# Replacements in a minibinder against ribonuclease VapC

The target was the bacterial ribonuclease VapC.

Target sequence: MIGLDTNVLARYYVADTADAESARQREAARRLIDSGAPLAVSKTALLELEWVMRGYYEFDPGRILRALRHLLALPYVEIEDRAAVEAALSHYESGLDFADAMHHAAYRQCRAMATFDDRRFARRAKRMGLTPPVVQPT

Starting binder sequence: RPVILDPDPKALKNARKLFKKFKRLIKSSGGSHDIPSILRRGGGRFSARERRLFRILFRFYRRNRRRR

All structures and binding outcomes described here came from computation, and none was measured.

## 1. Positions 6 and 18

The first candidate replaced the binder's D with I at position 6 and L with W at position 18, and predicted binding was essentially unchanged. The starting design had no reliable placement on the target. In the candidate, loop residue I6 hydrogen-bonded to target R63 through the backbone, which requires no particular side chain, while W18 in helix 1 found no lasting partner. Neither replacement was kept.

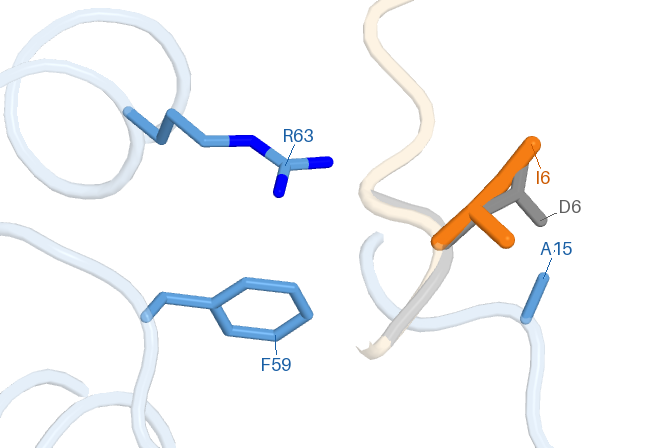
D to I at position 6 near target A15, F59 and R63, with the old side chain gray, the new one orange and the target's residues blue. Here and below, any dashes link polar atoms that lie close in one sampled model; some don't hold up in repeat predictions, and the text doesn't count them.

## 2. Positions 7, 49 and 53

P to M at position 7, R to K at position 49 and L to M at position 53 were together predicted to be harmful. The first lay in the N-terminal loop and the others in helix 3. Neither this candidate nor the start could be docked with confidence, so contacts could not explain the decline. The starting design stayed.

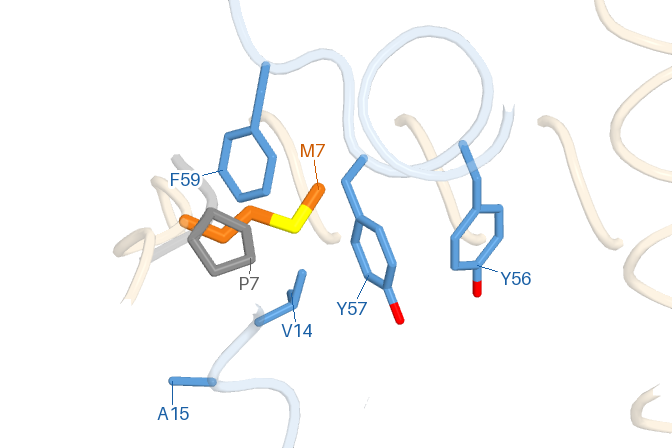
P to M at position 7, with target V14, A15, Y56, Y57 and F59.

## 3. Positions 53 and 63

L to M at position 53, paired with R to K at position 63, left predicted binding about where it was. These conservative helix 3 replacements preserved a hydrophobic side chain and a positive charge, respectively. The binder still had no settled position, and both were dropped.

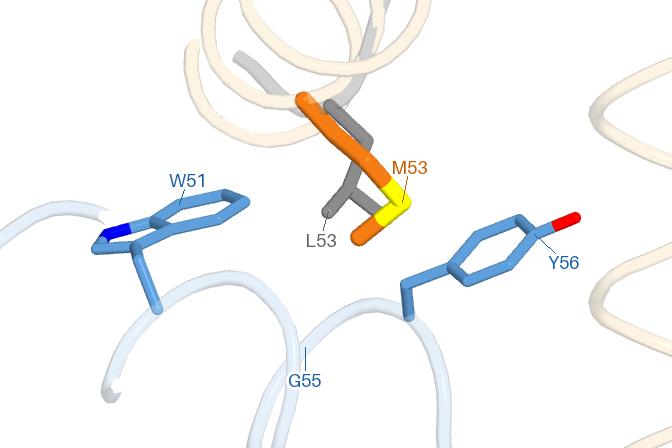
L to M at position 53, with target W51, G55 and Y56.

## 4. Positions 60 and 68

With F to Q at position 60 and R to P at position 68, the modelled interface improved. Where the start had offered no dependable contacts, Q60 in helix 3 now lay against target N7 and hydrogen-bonded to it. An amide can donate and accept hydrogen bonds, so it plausibly suited this polar spot better than a phenyl ring. The terminal P68 made no persistent contact, though its contribution could not be excluded. This candidate became the best design so far.

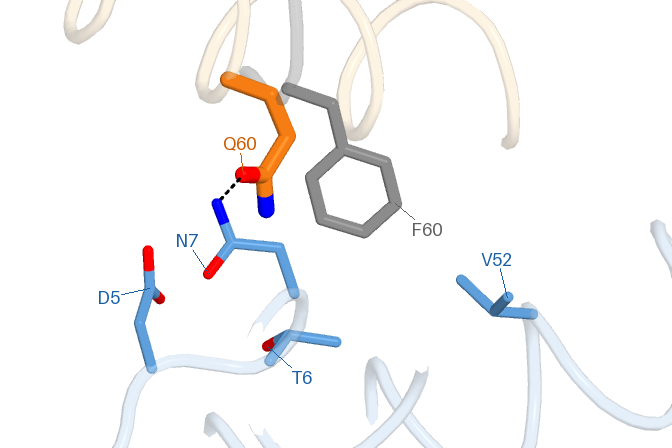
F to Q at position 60, with target D5, T6, N7 and V52.

## 5. Positions 57 and 60

The candidate with L to F at position 57 and Q to N at position 60, both in helix 3, was predicted to bind better. L57 had lacked a steady partner, whereas F57 made a backbone hydrogen bond with target Y56. The shorter N60 gave up the bond to target N7 and only grazed D5, N7 and E48.

Elsewhere, binder D6 gained a backbone bond to target R63, and binder A15 and F19 settled against target Y57 and Y56, respectively. Three contacts disappeared: binder N14 with target E58, the backbone bond of binder A15 with target Y56, and binder I56 with target V52. The gain may have reflected this wider reseating. Both replacements were carried forward.

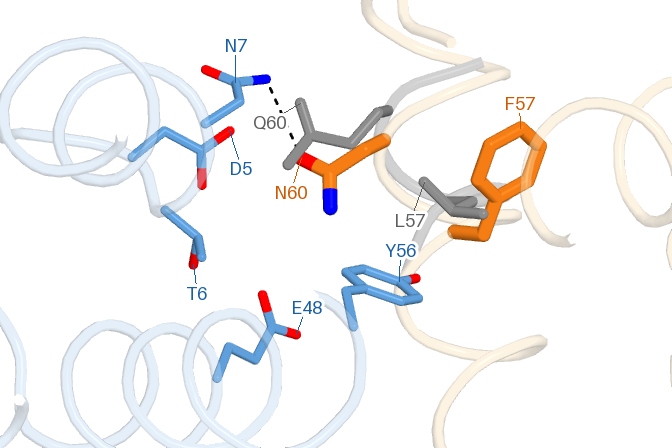
Q to N at position 60 and L to F at position 57, with target D5, T6, N7, E48 and Y56.

## 6. Position 11

A to G at position 11 was expected to hurt badly. A11 in helix 1 had rested against target E58, and with glycine the binder lost its reliable placement. Removing the methyl group probably cost both that contact and some helix stability, since glycine makes the backbone more flexible. Alanine was retained.

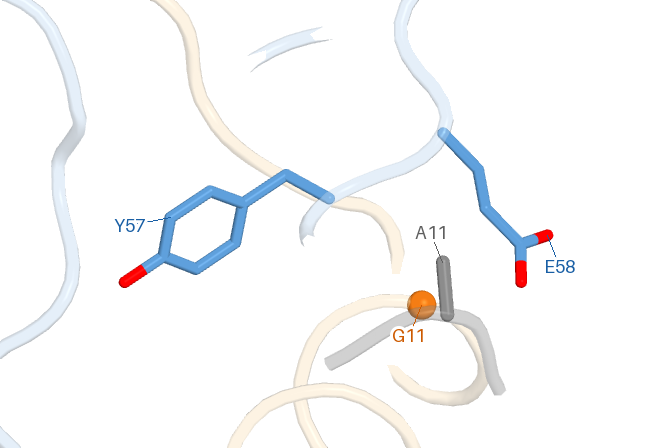
A to G at position 11, with target Y57 and E58.

## 7. Positions 7, 18 and 59

Combining P to G at position 7, L to M at position 18 and R to K at position 59 sharply reduced predicted binding. Binder P7 had nestled among target V14, A15, Y57 and F59, and binder L18 had touched target Y56. In helix 3, R59 had formed salt bridges with target D5 and E48 and a hydrogen bond to T6.

The candidate had no trustworthy docked structure and was discarded. Glycine lacks proline's rigid, nonpolar ring, and lysine cannot bridge partners as readily as arginine's branched tip. Either loss could have mattered, as could the more flexible methionine.

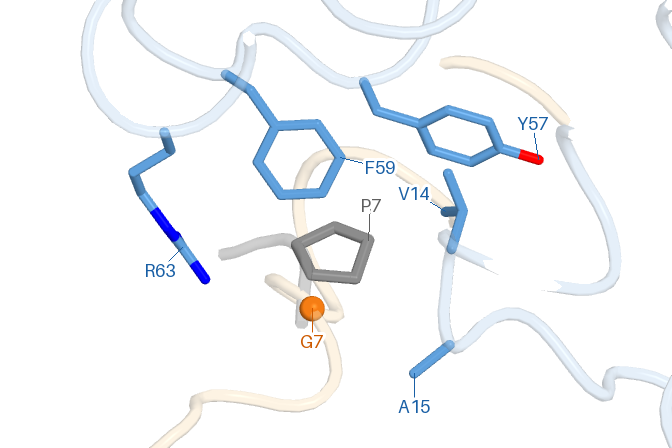
P to G at position 7, with the variant laid onto the earlier design's pose beside target V14, A15, Y57, F59 and R63.

## 8. Positions 12 and 15

After L to A at position 12 and A to I at position 15, the modelled interface deteriorated severely. In helix 1, L12 had contacted target D16 and Y57, while binder A15 had fitted against target Y56 and Y57. No convincing complex remained. Trimming the leucine may have left a gap, and the branched isoleucine may have crowded the tyrosines. Neither was kept.

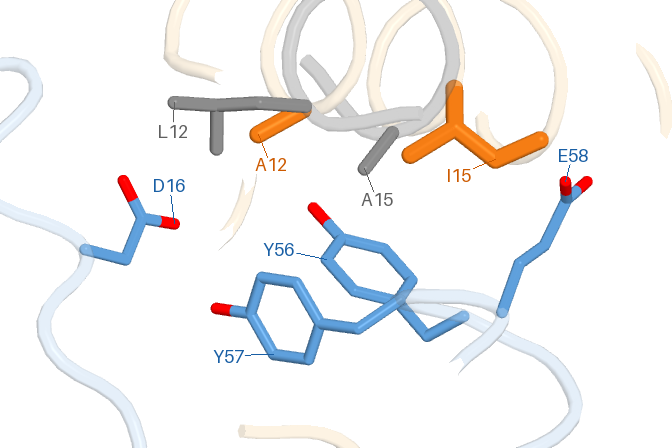
A to I at position 15 and L to A at position 12, with target D16, Y56, Y57 and E58.

## 9. Positions 6, 52 and 60

D to K at position 6, R to Q at position 52 and N to Y at position 60 were jointly predicted to be very harmful. The binder had used D6 for a backbone bond to target R63, R52 to lean on target W51, and N60 to brush target D5, N7 and E48. The rejected candidate could not be placed reliably. Tyrosine may have been too bulky for that polar spot, echoing the original F60, but the other replacements could also have been responsible.

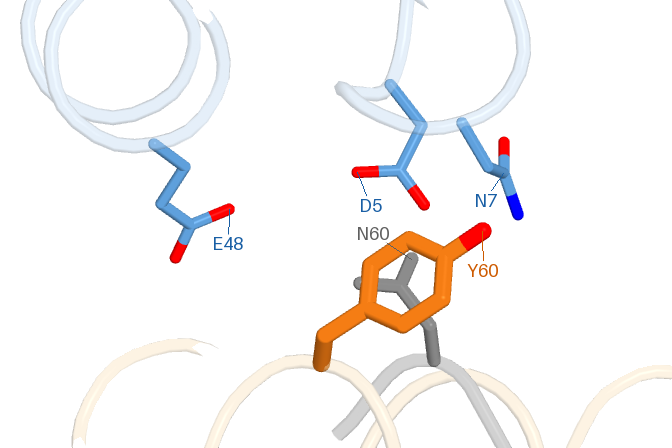
N to Y at position 60, with target D5, N7 and E48.

## 10. Positions 19 and 57

The candidate carrying F to Y at position 19 and F to H at position 57 was predicted to bind far worse. F19 in helix 1 had lain against target Y56 and Y57, and binder F57 had made a backbone bond with Y56. Both new rings were more polar, which may have disturbed hydrophobic packing at the interface or within the binder. The binding arrangement became uncertain, and both phenylalanines stayed.

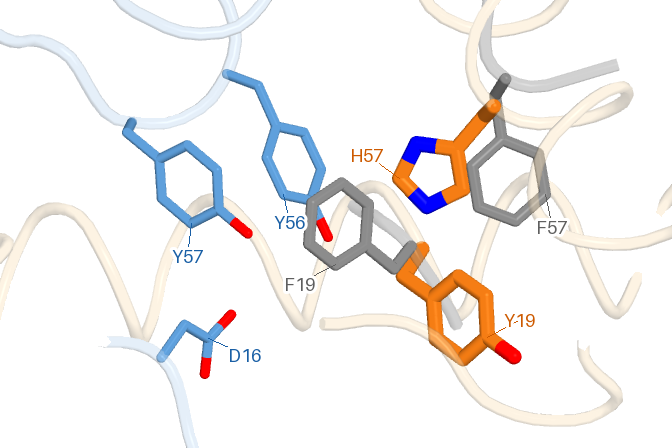
F to Y at position 19 and F to H at position 57, with target D16, Y56 and Y57.

## 11. Positions 49 and 53

Predicted binding fell steeply with R to A at position 49 and L to M at position 53. Binder R49 had touched target W51 and hydrogen-bonded to the backbone of G55. Binder L53 had covered target W51, G55 and Y56, with a backbone bond to Y56. The candidate lost its defined placement and was set aside. Alanine could not reproduce arginine's reach or side-chain hydrogen bonding, a plausible cause. M53 had appeared in the neutral third candidate, but that comparison had no established interface to lose.

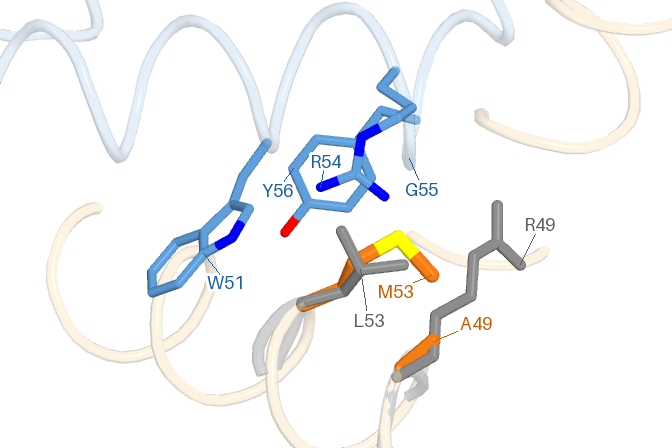
L to M at position 53 and R to A at position 49, with target W51, R54, G55 and Y56.

## 12. Position 67

R to F at position 67 was predicted to be helpful. In the C-terminal loop, R67 had only skimmed target N7, whereas F67 lay against target Y56. An aromatic ring probably offered this tyrosine a better packing partner. The three contacts lost in the fifth candidate returned, while binder P7, A15 and F19 let go of target A15, Y57 and Y56, respectively. F67 joined the best design so far.

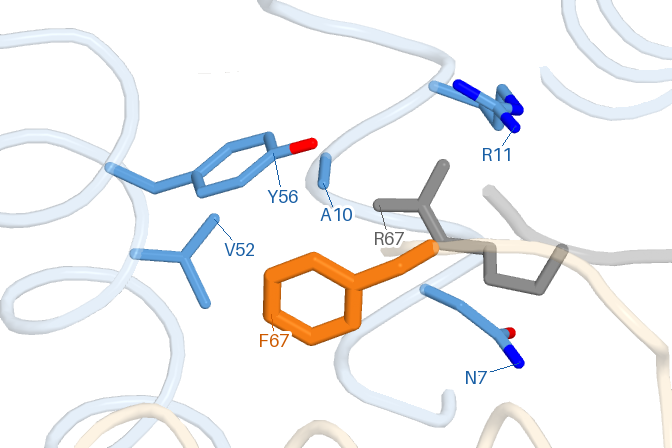
R to F at position 67, with target N7, A10, R11, V52 and Y56.

## 13. Positions 5, 15 and 53

L to W at position 5, A to M at position 15 and L to T at position 53 were expected to hurt greatly. Loop residue L5 had paired backbone to backbone with target Y13 and A15, and had tucked against target M53, F59 and R63. Binder A15 had contacted target Y56, including through a backbone bond, and binder L53 had covered target G55 and Y56.

No dependable placement survived, and none of the three was kept. Tryptophan and methionine may have overfilled snug sites, while threonine offered less nonpolar surface and is less favorable in a helix.

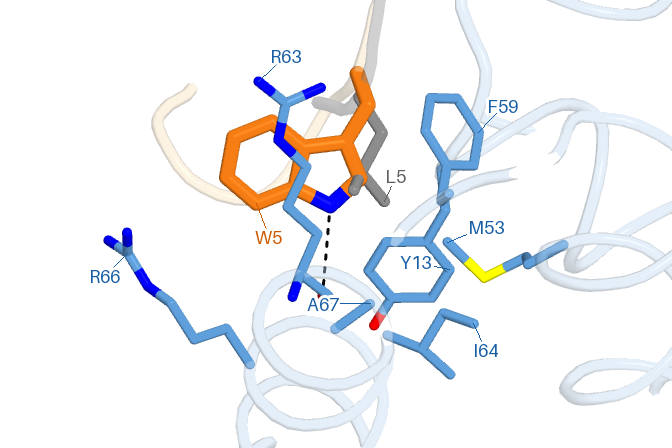
L to W at position 5, with target Y13, M53, F59, R63, I64, R66 and A67.

## 14. Position 20

K to R at position 20 reduced predicted binding. Neither side chain at this helix 1 position held a contact with the target. Binder F19 and F67 gained contacts with target Y56 and V52, respectively, while binder N14 lost target E58 and binder I56 lost target V52. The fifth candidate had improved despite those same losses, so the contacts gave no clear explanation. Lysine stayed.

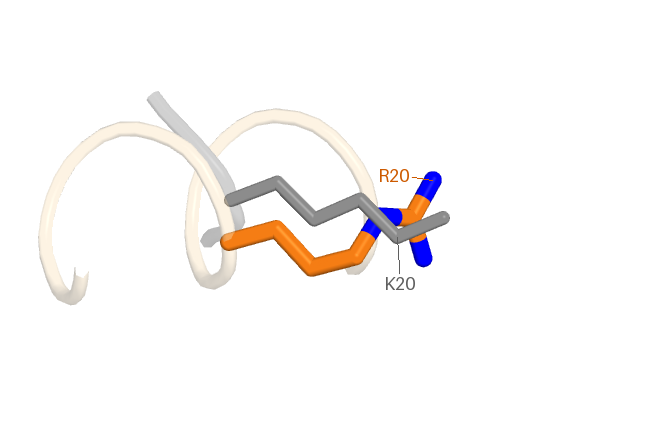
K to R at position 20, with no target residue near enough to be drawn.

## 15. Positions 4, 6 and 60

The modelled interface improved with I to L at position 4, D to R at position 6 and N to Q at position 60. In the N-terminal loop, I4 had touched only target A15, but L4 also reached Y13, V14 and R26. R6 preserved the backbone bond to target R63 and added contact with target A15. Q60 only brushed target T6 and N7, where N60 had been hydrogen-bonded to N7 in the preceding best design.

Broader packing by the loop was a plausible source of the gain, although no replacement was tested alone. All three were carried forward.

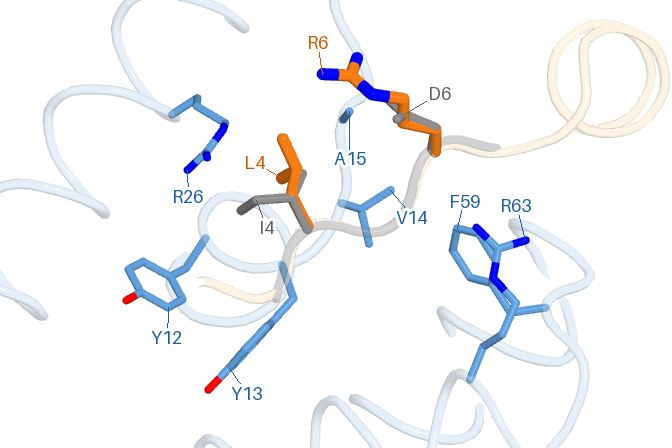
I to L at position 4 and D to R at position 6, with target Y12, Y13, V14, A15, R26, F59 and R63.

## 16. Positions 32, 62 and 65

With S to E at position 32, R to Q at position 62 and R to F at position 65, the candidate was predicted to bind much worse. Loop position 32 and helix 3 position 62 had no lasting target contact before or after. In the C-terminal loop, F65 reached target N7 and R11, where R65 had had no steady partner.

Binder L12, L53 and Q60 gained contacts with target D16, W51 and N7, respectively. The binder's N14 and I56 lost target E58 and V52, and its R52 moved away from the like charge of target R54. These mixed shifts did not explain so large a drop. All three replacements lowered the binder's net positive charge, which might have mattered, and none was kept.

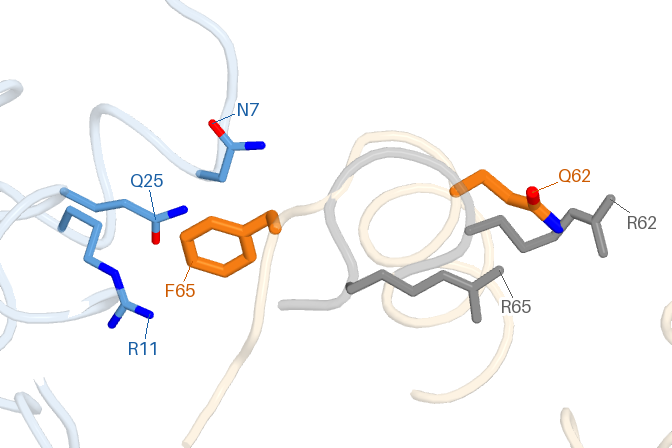
R to F at position 65 and R to Q at position 62, with the old binder laid onto the new pose beside target N7, R11 and Q25.

## The resulting design

The fifteenth candidate was the best overall, with a confidently modelled interface and far better predicted binding than the start. It carried L4, R6, F57, Q60, F67 and P68.

Final binder sequence: RPVLLRPDPKALKNARKLFKKFKRLIKSSGGSHDIPSILRRGGGRFSARERRLFRIFFRQYRRNRRFP

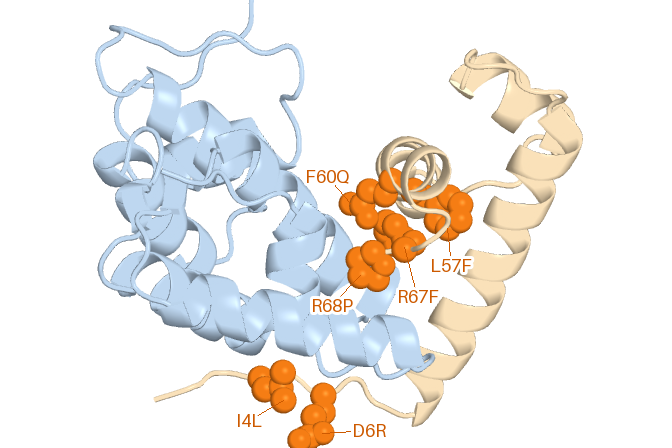
The whole final complex, with the target pale blue, the binder pale orange and the side chains that differ from the start as orange spheres.

## What VapC wants from a binder

The predictions favored an N-terminal loop running along target Y13 to A15, with backbone hydrogen bonds from binder L5 and nonpolar packing from L4, L5 and P7. They also favored close coverage of target Y56 and Y57, supplied by binder L12, A15, L18, L53, F67 and P68. Beside this patch, binder A11 and N14 met target E58, and binder I56 lay against target W51 and V52.

At the polar sites, the favored design used R59 to bridge target D5 and E48, R49 to reach the backbone of target G55, and R16 and R66 to pair with target D16 and D19, respectively. An amide side chain appeared to suit binder position 60.

The clearest preferences, from single replacements, were phenylalanine over arginine at binder position 67, alanine over glycine at 11 and, for unclear reasons, lysine over arginine at 20. More tentatively, because they came from combined replacements, the predictions argued against added bulk at 5, 15 or 60, smaller side chains at 7, 12, 49 or 53, lysine at 59, and more polar rings at 19 and 57.